# Side-chain replacements in a nanobody against toxin ParE1/3/4

The target was toxin ParE1/3/4 from Micrococcales.

Target sequence: MSVRRVVTSASADEDILGAIDYYVLSGAIDAASGFIDALQDAKDLIAEFPAIGSSRFALETEILDLRDVGVKRFPFIIFYTDDADAVRIHRVLHNSRDLPVGLAGA

Starting nanobody, numbered sequentially along the chain: EVQLVESGGGLVQAGGSLRLSCAASGSSLRVFLQRWYRQAPGKQRELVASITSGGNTAYVDSVKGRFTISRDNAENTLYLQMNSLKPEDTAVYYCWDFRSLDSGPNYWGQGTQVTVSS

Modelled complex:
């Protein structure tokens, strides 16, 4: 498979910014670095293998092409679709605080 | 693309001060996180300070109370005010930023040398 272009929505950018703020404010400066690295690894994974993500939330959200992958070692999930022009990351949500309310509001 | 250029390094006596600048040019991408790192000869590059887009800061213990990270959004410039400098602060200092996930790798400056003599 060819490597797909990956883009983020404004909502996903806000999610990422909030997660980084959380780790910096809590004094977990190394965790902020690890989160960024793990997030970039997950982005590279879905760029190479767009179909790898789970479809568990597709029915629940009525977004039939919605897929998700976890951010390794962090409690965050990337929600994305494999669109014609790019793999589009819609949200990056904390798995215990934001689901399914975050998806419903997206 | 973004280019980061550090300046303000030099030779300073222990107990002195320096202010480093990191000017960003190129893309107008939003900045999510900016940092200063340093690398002493023969050592790994280490984190010094972080600032988020919202202005929240964090420092490693060895520089707390002596160094201050700040940003001027109008000038697109990151600063590191270094007070009470010690010989152990001698290193090449690098600025770094994370602008967006879809912009590729994070951006690094070329570095500026800081030498603190006893």

Every structure and binding outcome here was predicted by computation, and none was measured.

## 1. Positions 32, 33, 53 and 106

The first mutant had glutamine in place of Phe32, lysine in place of Leu33, asparagine in place of Ser53 and phenylalanine in place of Asn106. Phe32 had rested on target Asp13, Ile16 and Leu17, and Leu33 on target Ile20. Ser53 had grazed target Leu17, and Asn106 had hydrogen-bonded to target Gln40.

In silico, affinity declined sharply, so the starting nanobody remained the working design. No reliable binding pose emerged, plausibly because polar side chains suited the hydrophobic patch opposite CDR1 poorly.

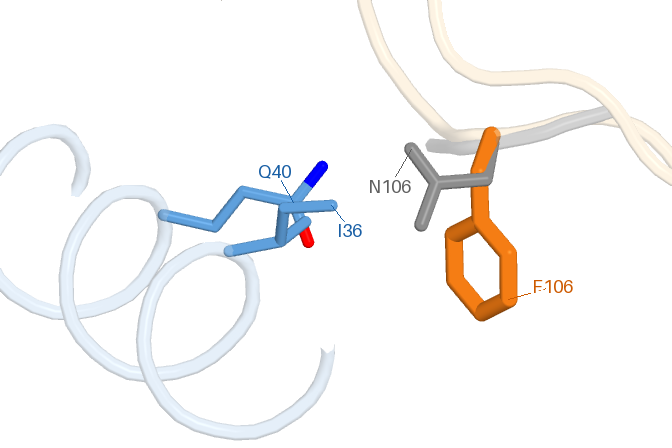
Phenylalanine (new, orange) in place of Asn106 (old, gray), overlaid on the earlier pose beside target Ile36 and Gln40 (blue). Each close-up shows one of several predicted models, with close polar atoms joined by dashes; a bond that most other predictions lack is treated as absent in the text.

## 2. Positions 32, 33, 52 and 57

Next came histidine in place of Phe32 and valine in place of Leu33, both facing that patch, with tryptophan in place of Thr52 and isoleucine in place of Thr57. Thr52 had hydrogen-bonded to target Asp21 and touched target Val24, which Thr57 only brushed.

Predicted binding was far worse. The complex was too uncertain to read, but thinner CDR1 packing or crowding by tryptophan could have contributed.

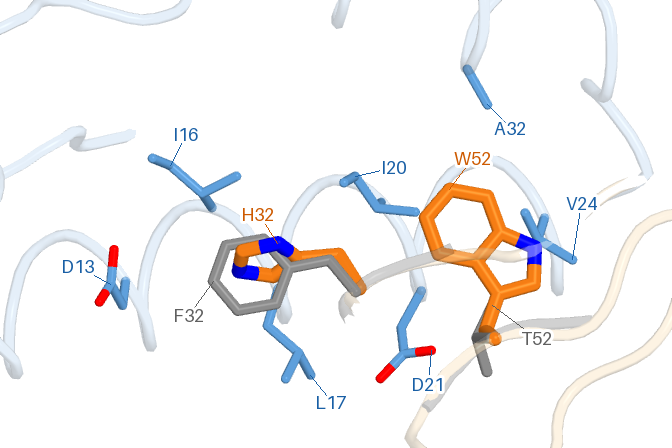
Tryptophan in place of Thr52 and histidine in place of Phe32, overlaid on the earlier pose near target Ile16, Leu17, Asp21 and Val24.

## 3. Positions 32, 50, 57 and 106

This mutant carried tyrosine in place of Phe32, glycine in place of Ser50, lysine in place of Thr57 and glutamine in place of Asn106. Ser50 had leaned on target Ile29, while the others had the contacts described above.

It was predicted to lose affinity. Tyr32 added a hydrogen bond to target Asp13 and contact with Ile20, and Gln106 kept the bond to target Gln40, but Gly50 made no lasting contact. That loss, or the cost of burying a hydroxyl, may have outweighed the gains.

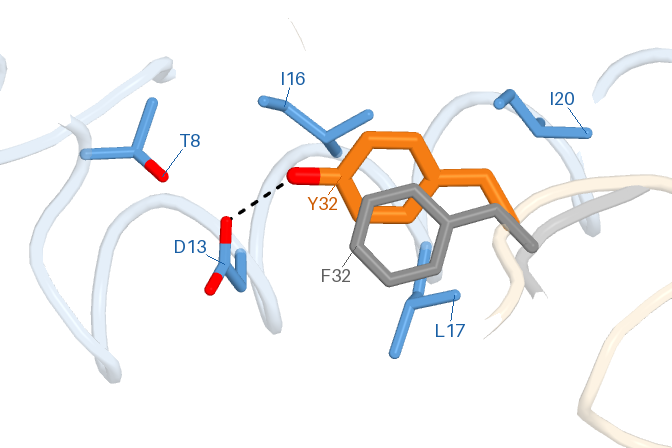
Tyrosine in place of Phe32, with target Asp13, Ile16, Leu17 and Ile20.

## 4. Positions 35, 58, 96 and 102

The replacements were tyrosine in place of Arg35, leucine in place of both Ala58 and Trp96, and serine in place of Asp102. Arg35 had hydrogen-bonded to target Ser33 and the backbone of target Ile29, a residue Ala58 also touched. Trp96 had skimmed target Ile36, and Asp102 had lain against target Val7.

Computed affinity fell steeply, with no trustworthy pose. Losing arginine's hydrogen bonds was one possible cause, and disturbing the fold around Trp96 another.

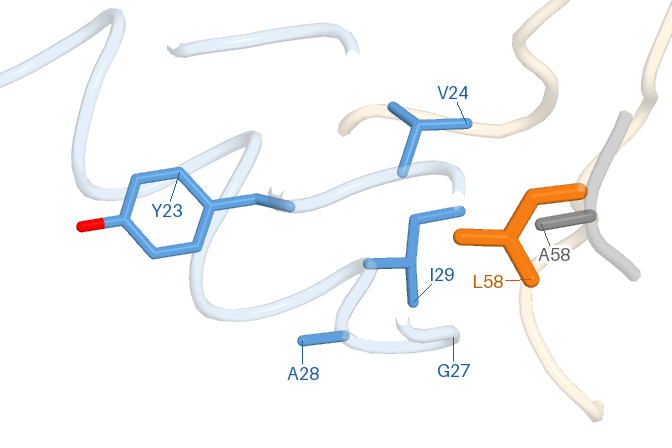
Leucine in place of Ala58, with target Tyr23, Val24 and Ile29.

## 5. Position 54

The only replacement was asparagine in place of Gly54, a CDR2 residue with no consistent target contact.

Modelled binding was essentially unaffected, and the working design stayed unchanged. Asn54 hydrogen-bonded to target Asp21, but such a bond may only have repaid the cost of displacing water.

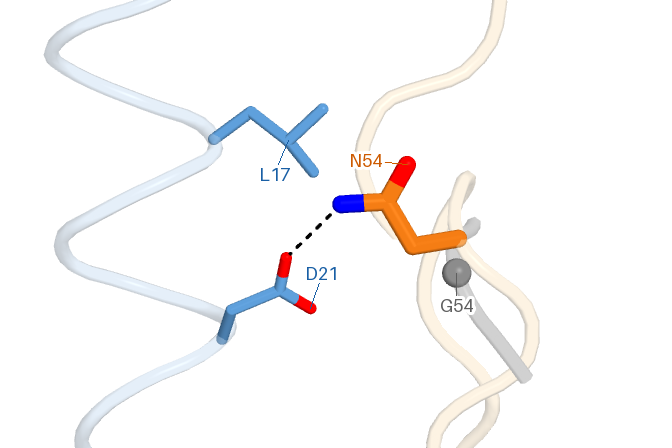
Asparagine in place of Gly54, with target Leu17 and Asp21.

## 6. Positions 98 and 101

CDR3 received leucine in place of Phe98 and aspartate in place of Leu101. Phe98 had spanned target Ile20 and Ile36, while Leu101 had nestled among target Thr8, Ile16, Leu39, Gln40 and Lys43.

The mutant was expected to lose much of its affinity, and no convincing complex formed. Putting a carboxylate into that largely nonpolar pocket was probably costly, although it was not tested alone.

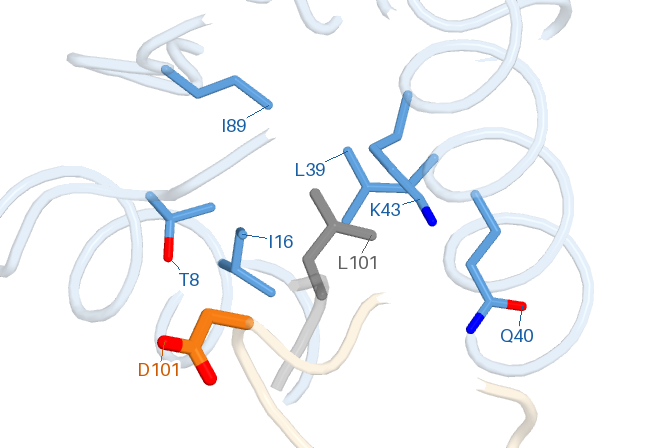
Aspartate in place of Leu101, overlaid on the earlier pose among target Thr8, Ile16, Leu39 and Lys43.

## 7. Positions 30, 35, 50 and 102

This mutant had isoleucine in place of Arg30, tyrosine in place of both Arg35 and Asp102, and aspartate in place of Ser50. Arg30 had formed a salt bridge with target Glu14, and the others had engaged target Val7, Ile29 and Ser33.

In silico, affinity dropped far below that of the working design, leaving the pose unresolved. Removing both arginines may have weakened attraction to this acidic target.

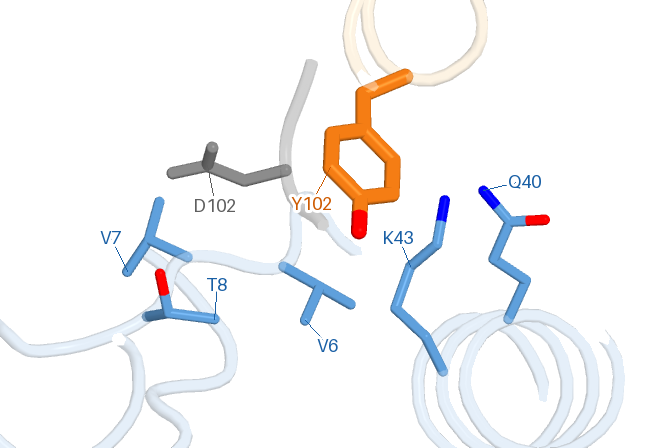
Tyrosine in place of Asp102, overlaid on the earlier pose near target Val6, Val7 and Thr8.

## 8. Position 98

Leucine in place of Phe98 was then tried alone, opposite target Ile20 and Ile36.

Predicted binding was worse. Leu98 reached Ile36 but not Ile20, and binder Arg35 lost its bond to the target Ile29 backbone. Leucine seemed too small to cover both isoleucines. The milder decline than in mutant 6 also implicated Asp101 there.

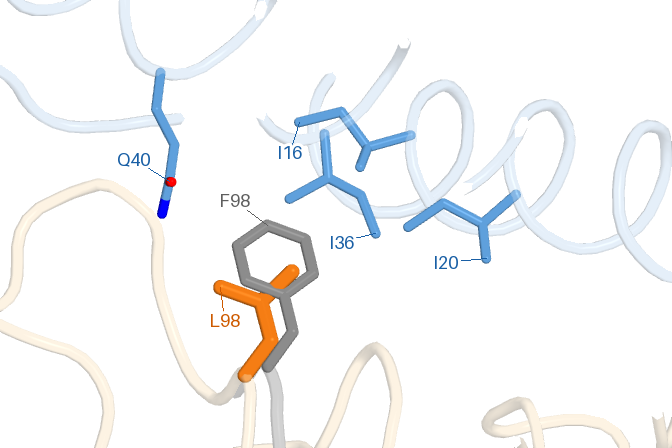
Leucine in place of Phe98, with target Ile16, Ile20, Ile36 and Gln40.

## 9. Positions 50, 52, 56 and 104

Here leucine stood in place of both Ser50 and Thr52, histidine in place of Asn56 and threonine in place of Gly104. The CDR2 residues had contacted target Asp21, Val24, Leu25 and Ile29, and Gly104 had just reached target Gln40.

The mutant was predicted to lose affinity. Both leucines met target Val24 and His56 stayed on target Leu25, but Leu52 could not hydrogen-bond to Asp21. Binder Leu33 also shifted from target Ile20 to Ile36, suggesting that the added bulk disturbed the fit.

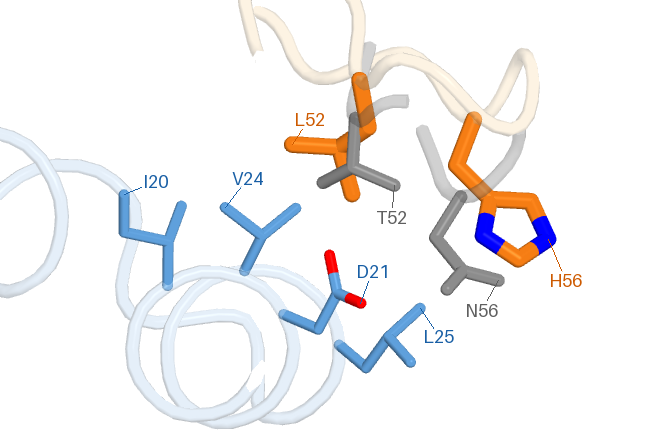
Leucine in place of Thr52 and histidine in place of Asn56, with target Asp21, Val24 and Leu25.

## 10. Positions 54, 103, 105 and 106

Asparagine in place of Gly54 returned, with aspartate in place of Ser103, serine in place of Pro105 and arginine in place of Asn106. Only Asn106 had held a steady contact, with target Gln40.

Computed affinity improved, and this became the working design. Arg106 lay against target Ile36 and formed a salt bridge with target Asp37, while Ser105 took over the Gln40 bond. Asn54 engaged target Leu17 and Asp21, Asp103 stayed free, and binder Arg30 paired with target Asp13. Since Asn54 alone had been neutral, the CDR3 replacements probably contributed.

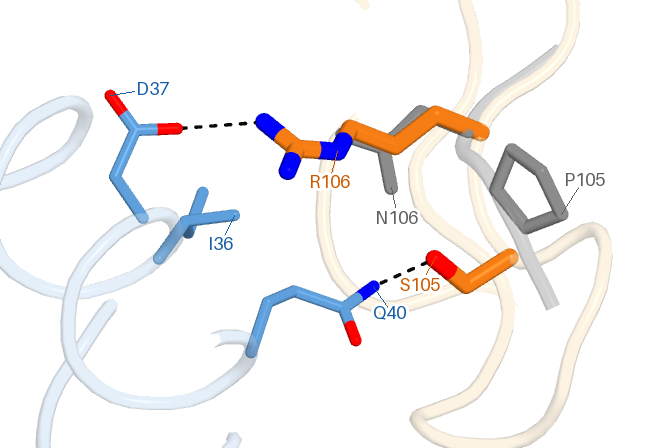
Arginine in place of Asn106 and serine in place of Pro105, with target Ile36, Asp37 and Gln40.

## 11. Positions 33, 52, 98 and 106

This mutant had glutamate in place of Leu33, serine in place of Thr52, proline in place of Phe98 and tyrosine in place of Arg106. Together, the old residues had contacted target Ile20, Asp21, Val24, Ile36 and Asp37.

Modelled binding was much worse, with no dependable pose. Charge beside Ile20, a proline-distorted CDR3 and the missing salt bridge were all plausible causes.

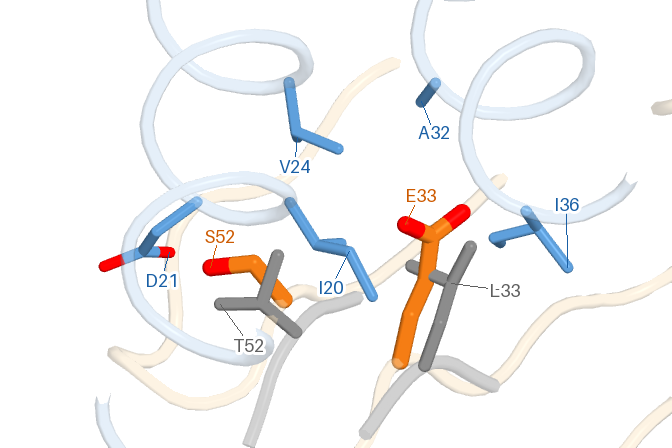
Glutamate in place of Leu33 and serine in place of Thr52, overlaid on the earlier pose near target Ile20, Asp21 and Val24.

## 12. Positions 29 and 32

CDR1 received serine in place of Leu29, which had no regular target partner, and leucine in place of Phe32, which had covered target Asp13, Ile16 and Leu17.

The mutant was expected to keep about the same affinity and was not adopted. Leu32 retained Asp13 and Ile16, while binder Arg30 switched from target Asp13 to Glu14. An aliphatic side chain apparently sufficed at position 32.

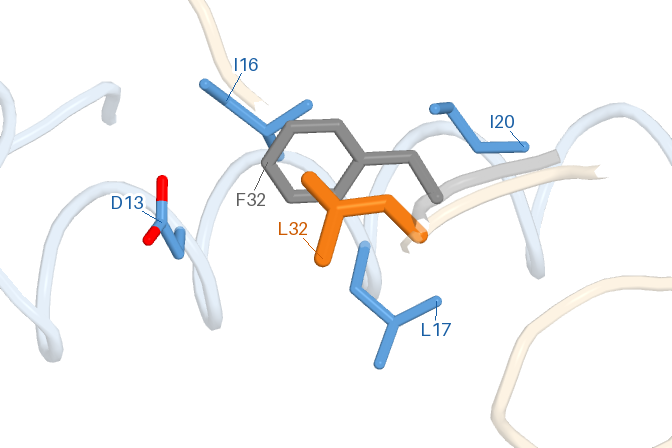
Leucine in place of Phe32, with target Asp13, Ile16, Leu17 and Ile20.

## 13. Position 98

Next was tryptophan in place of Phe98, again facing target Ile20 and Ile36.

In silico, affinity was on par with the working design, which was retained. Trp98 additionally reached target Ile16 and Leu39, but binder Arg30 and Arg35 lost their bonds to target Asp13 and Ile29, respectively. Gains and losses may have cancelled.

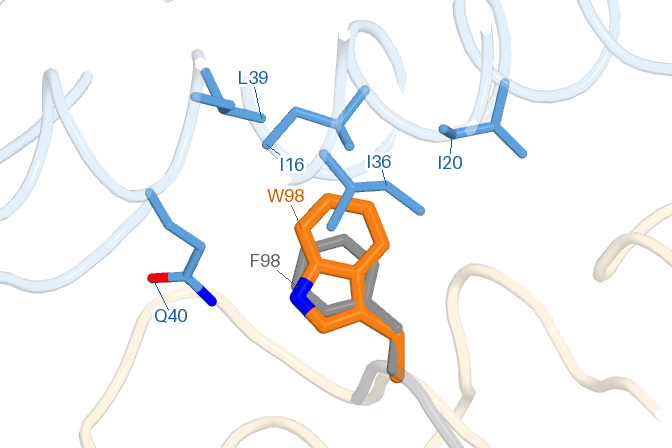
Tryptophan in place of Phe98, with target Ile16, Ile20, Ile36 and Leu39.

## 14. Position 53

This mutant put glycine in place of Ser53, which had lightly touched target Leu17.

Predicted binding was better, and the replacement was carried forward. The contacts did not explain why: none was gained, and binder Arg35 and Ser105 lost hydrogen bonds to target Ile29 and Gln40. Glycine might have relaxed the CDR2 turn.

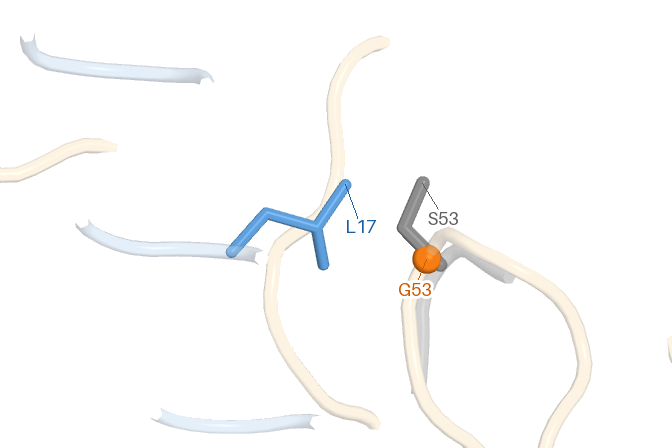
Glycine in place of Ser53, with target Leu17.

## 15. Positions 102 and 105

Serine in place of Asp102 came with proline in place of Ser105. By then Asp102 touched target Val7 and hydrogen-bonded to the side chain and backbone of target Thr8, whereas Ser105 had no stable partner.

The mutant was predicted to keep roughly the same affinity and was set aside. Ser102 only grazed target Val6 and Pro105 stayed free, so aspartate's contacts appeared dispensable.

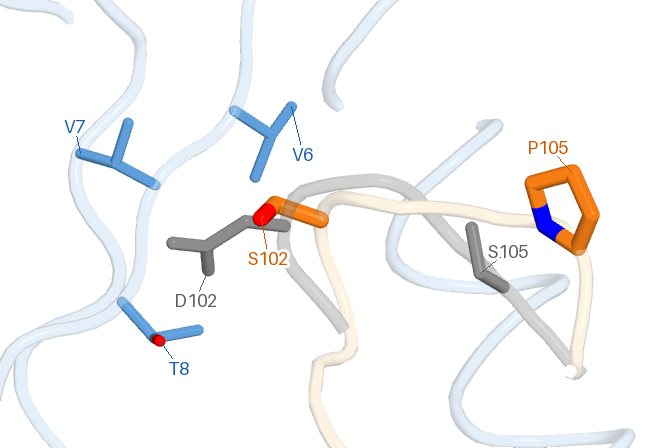
Serine in place of Asp102 and proline in place of Ser105, with target Val6, Val7 and Thr8.

## 16. Positions 98 and 102

This mutant combined tyrosine in place of Phe98, which had covered target Ile20 and Ile36, with serine in place of Asp102, which had engaged target Val7 and Thr8.

Computed affinity improved, and both replacements were kept. Tyr98 preserved the ring's packing and hydrogen-bonded to target Gln40, while Ser102 bonded to the backbone of target Val6 and Thr8. Either or both could have helped, as neither was tested alone.

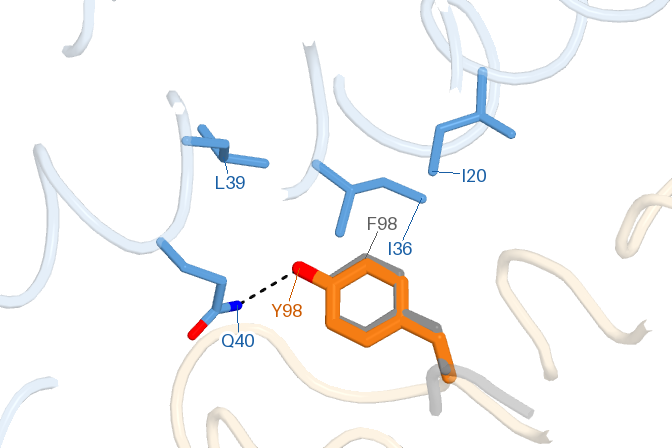
Tyrosine in place of Phe98, with target Ile20, Ile36, Leu39 and Gln40.

## The final design and the target's preferences

Mutant 16 was the best overall, with predicted binding far better than at the start. It carried the replacements Gly53, Asn54, Tyr98, Ser102, Asp103, Ser105 and Arg106.

Final sequence: EVQLVESGGGLVQAGGSLRLSCAASGSSLRVFLQRWYRQAPGKQRELVASITGNGNTAYVDSVKGRFTISRDNAENTLYLQMNSLKPEDTAVYYCWDYRSLSDGSRYWGQGTQVTVSS

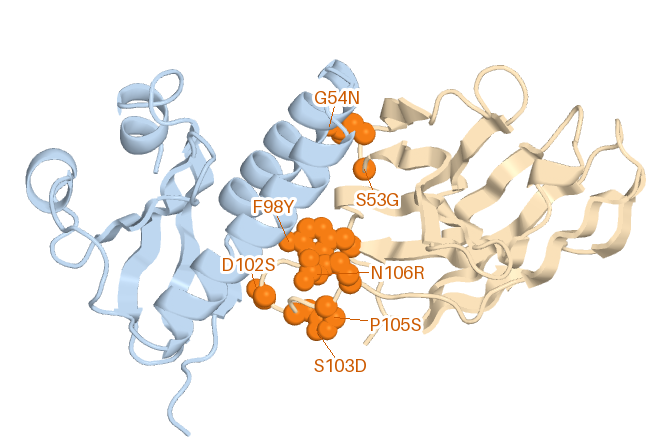
The final complex, with the target pale blue, the binder pale orange and side chains that differ from the start as orange spheres.

The predictions favored a hydrophobic centre, with binder positions 32, 33, 98 and 101 covering target Ile16, Leu17, Ile20, Ile36 and Leu39. That meant phenylalanine or leucine at 32, leucine at 33 and 101, and an aromatic ring at 98.

Around it, they favored polar partners: Thr52, Asn54 and Asn56 for target Asp21, Arg35 for target Ser33, Arg106 for target Asp37, Tyr98 for target Gln40 and Ser102 for the target strand's backbone. Glycine was preferred to serine at 53.

They argued against shrinking position 98 to leucine and, on evidence from combined replacements, against charge at 33 or 101, bulk at 52 and the loss of Arg35.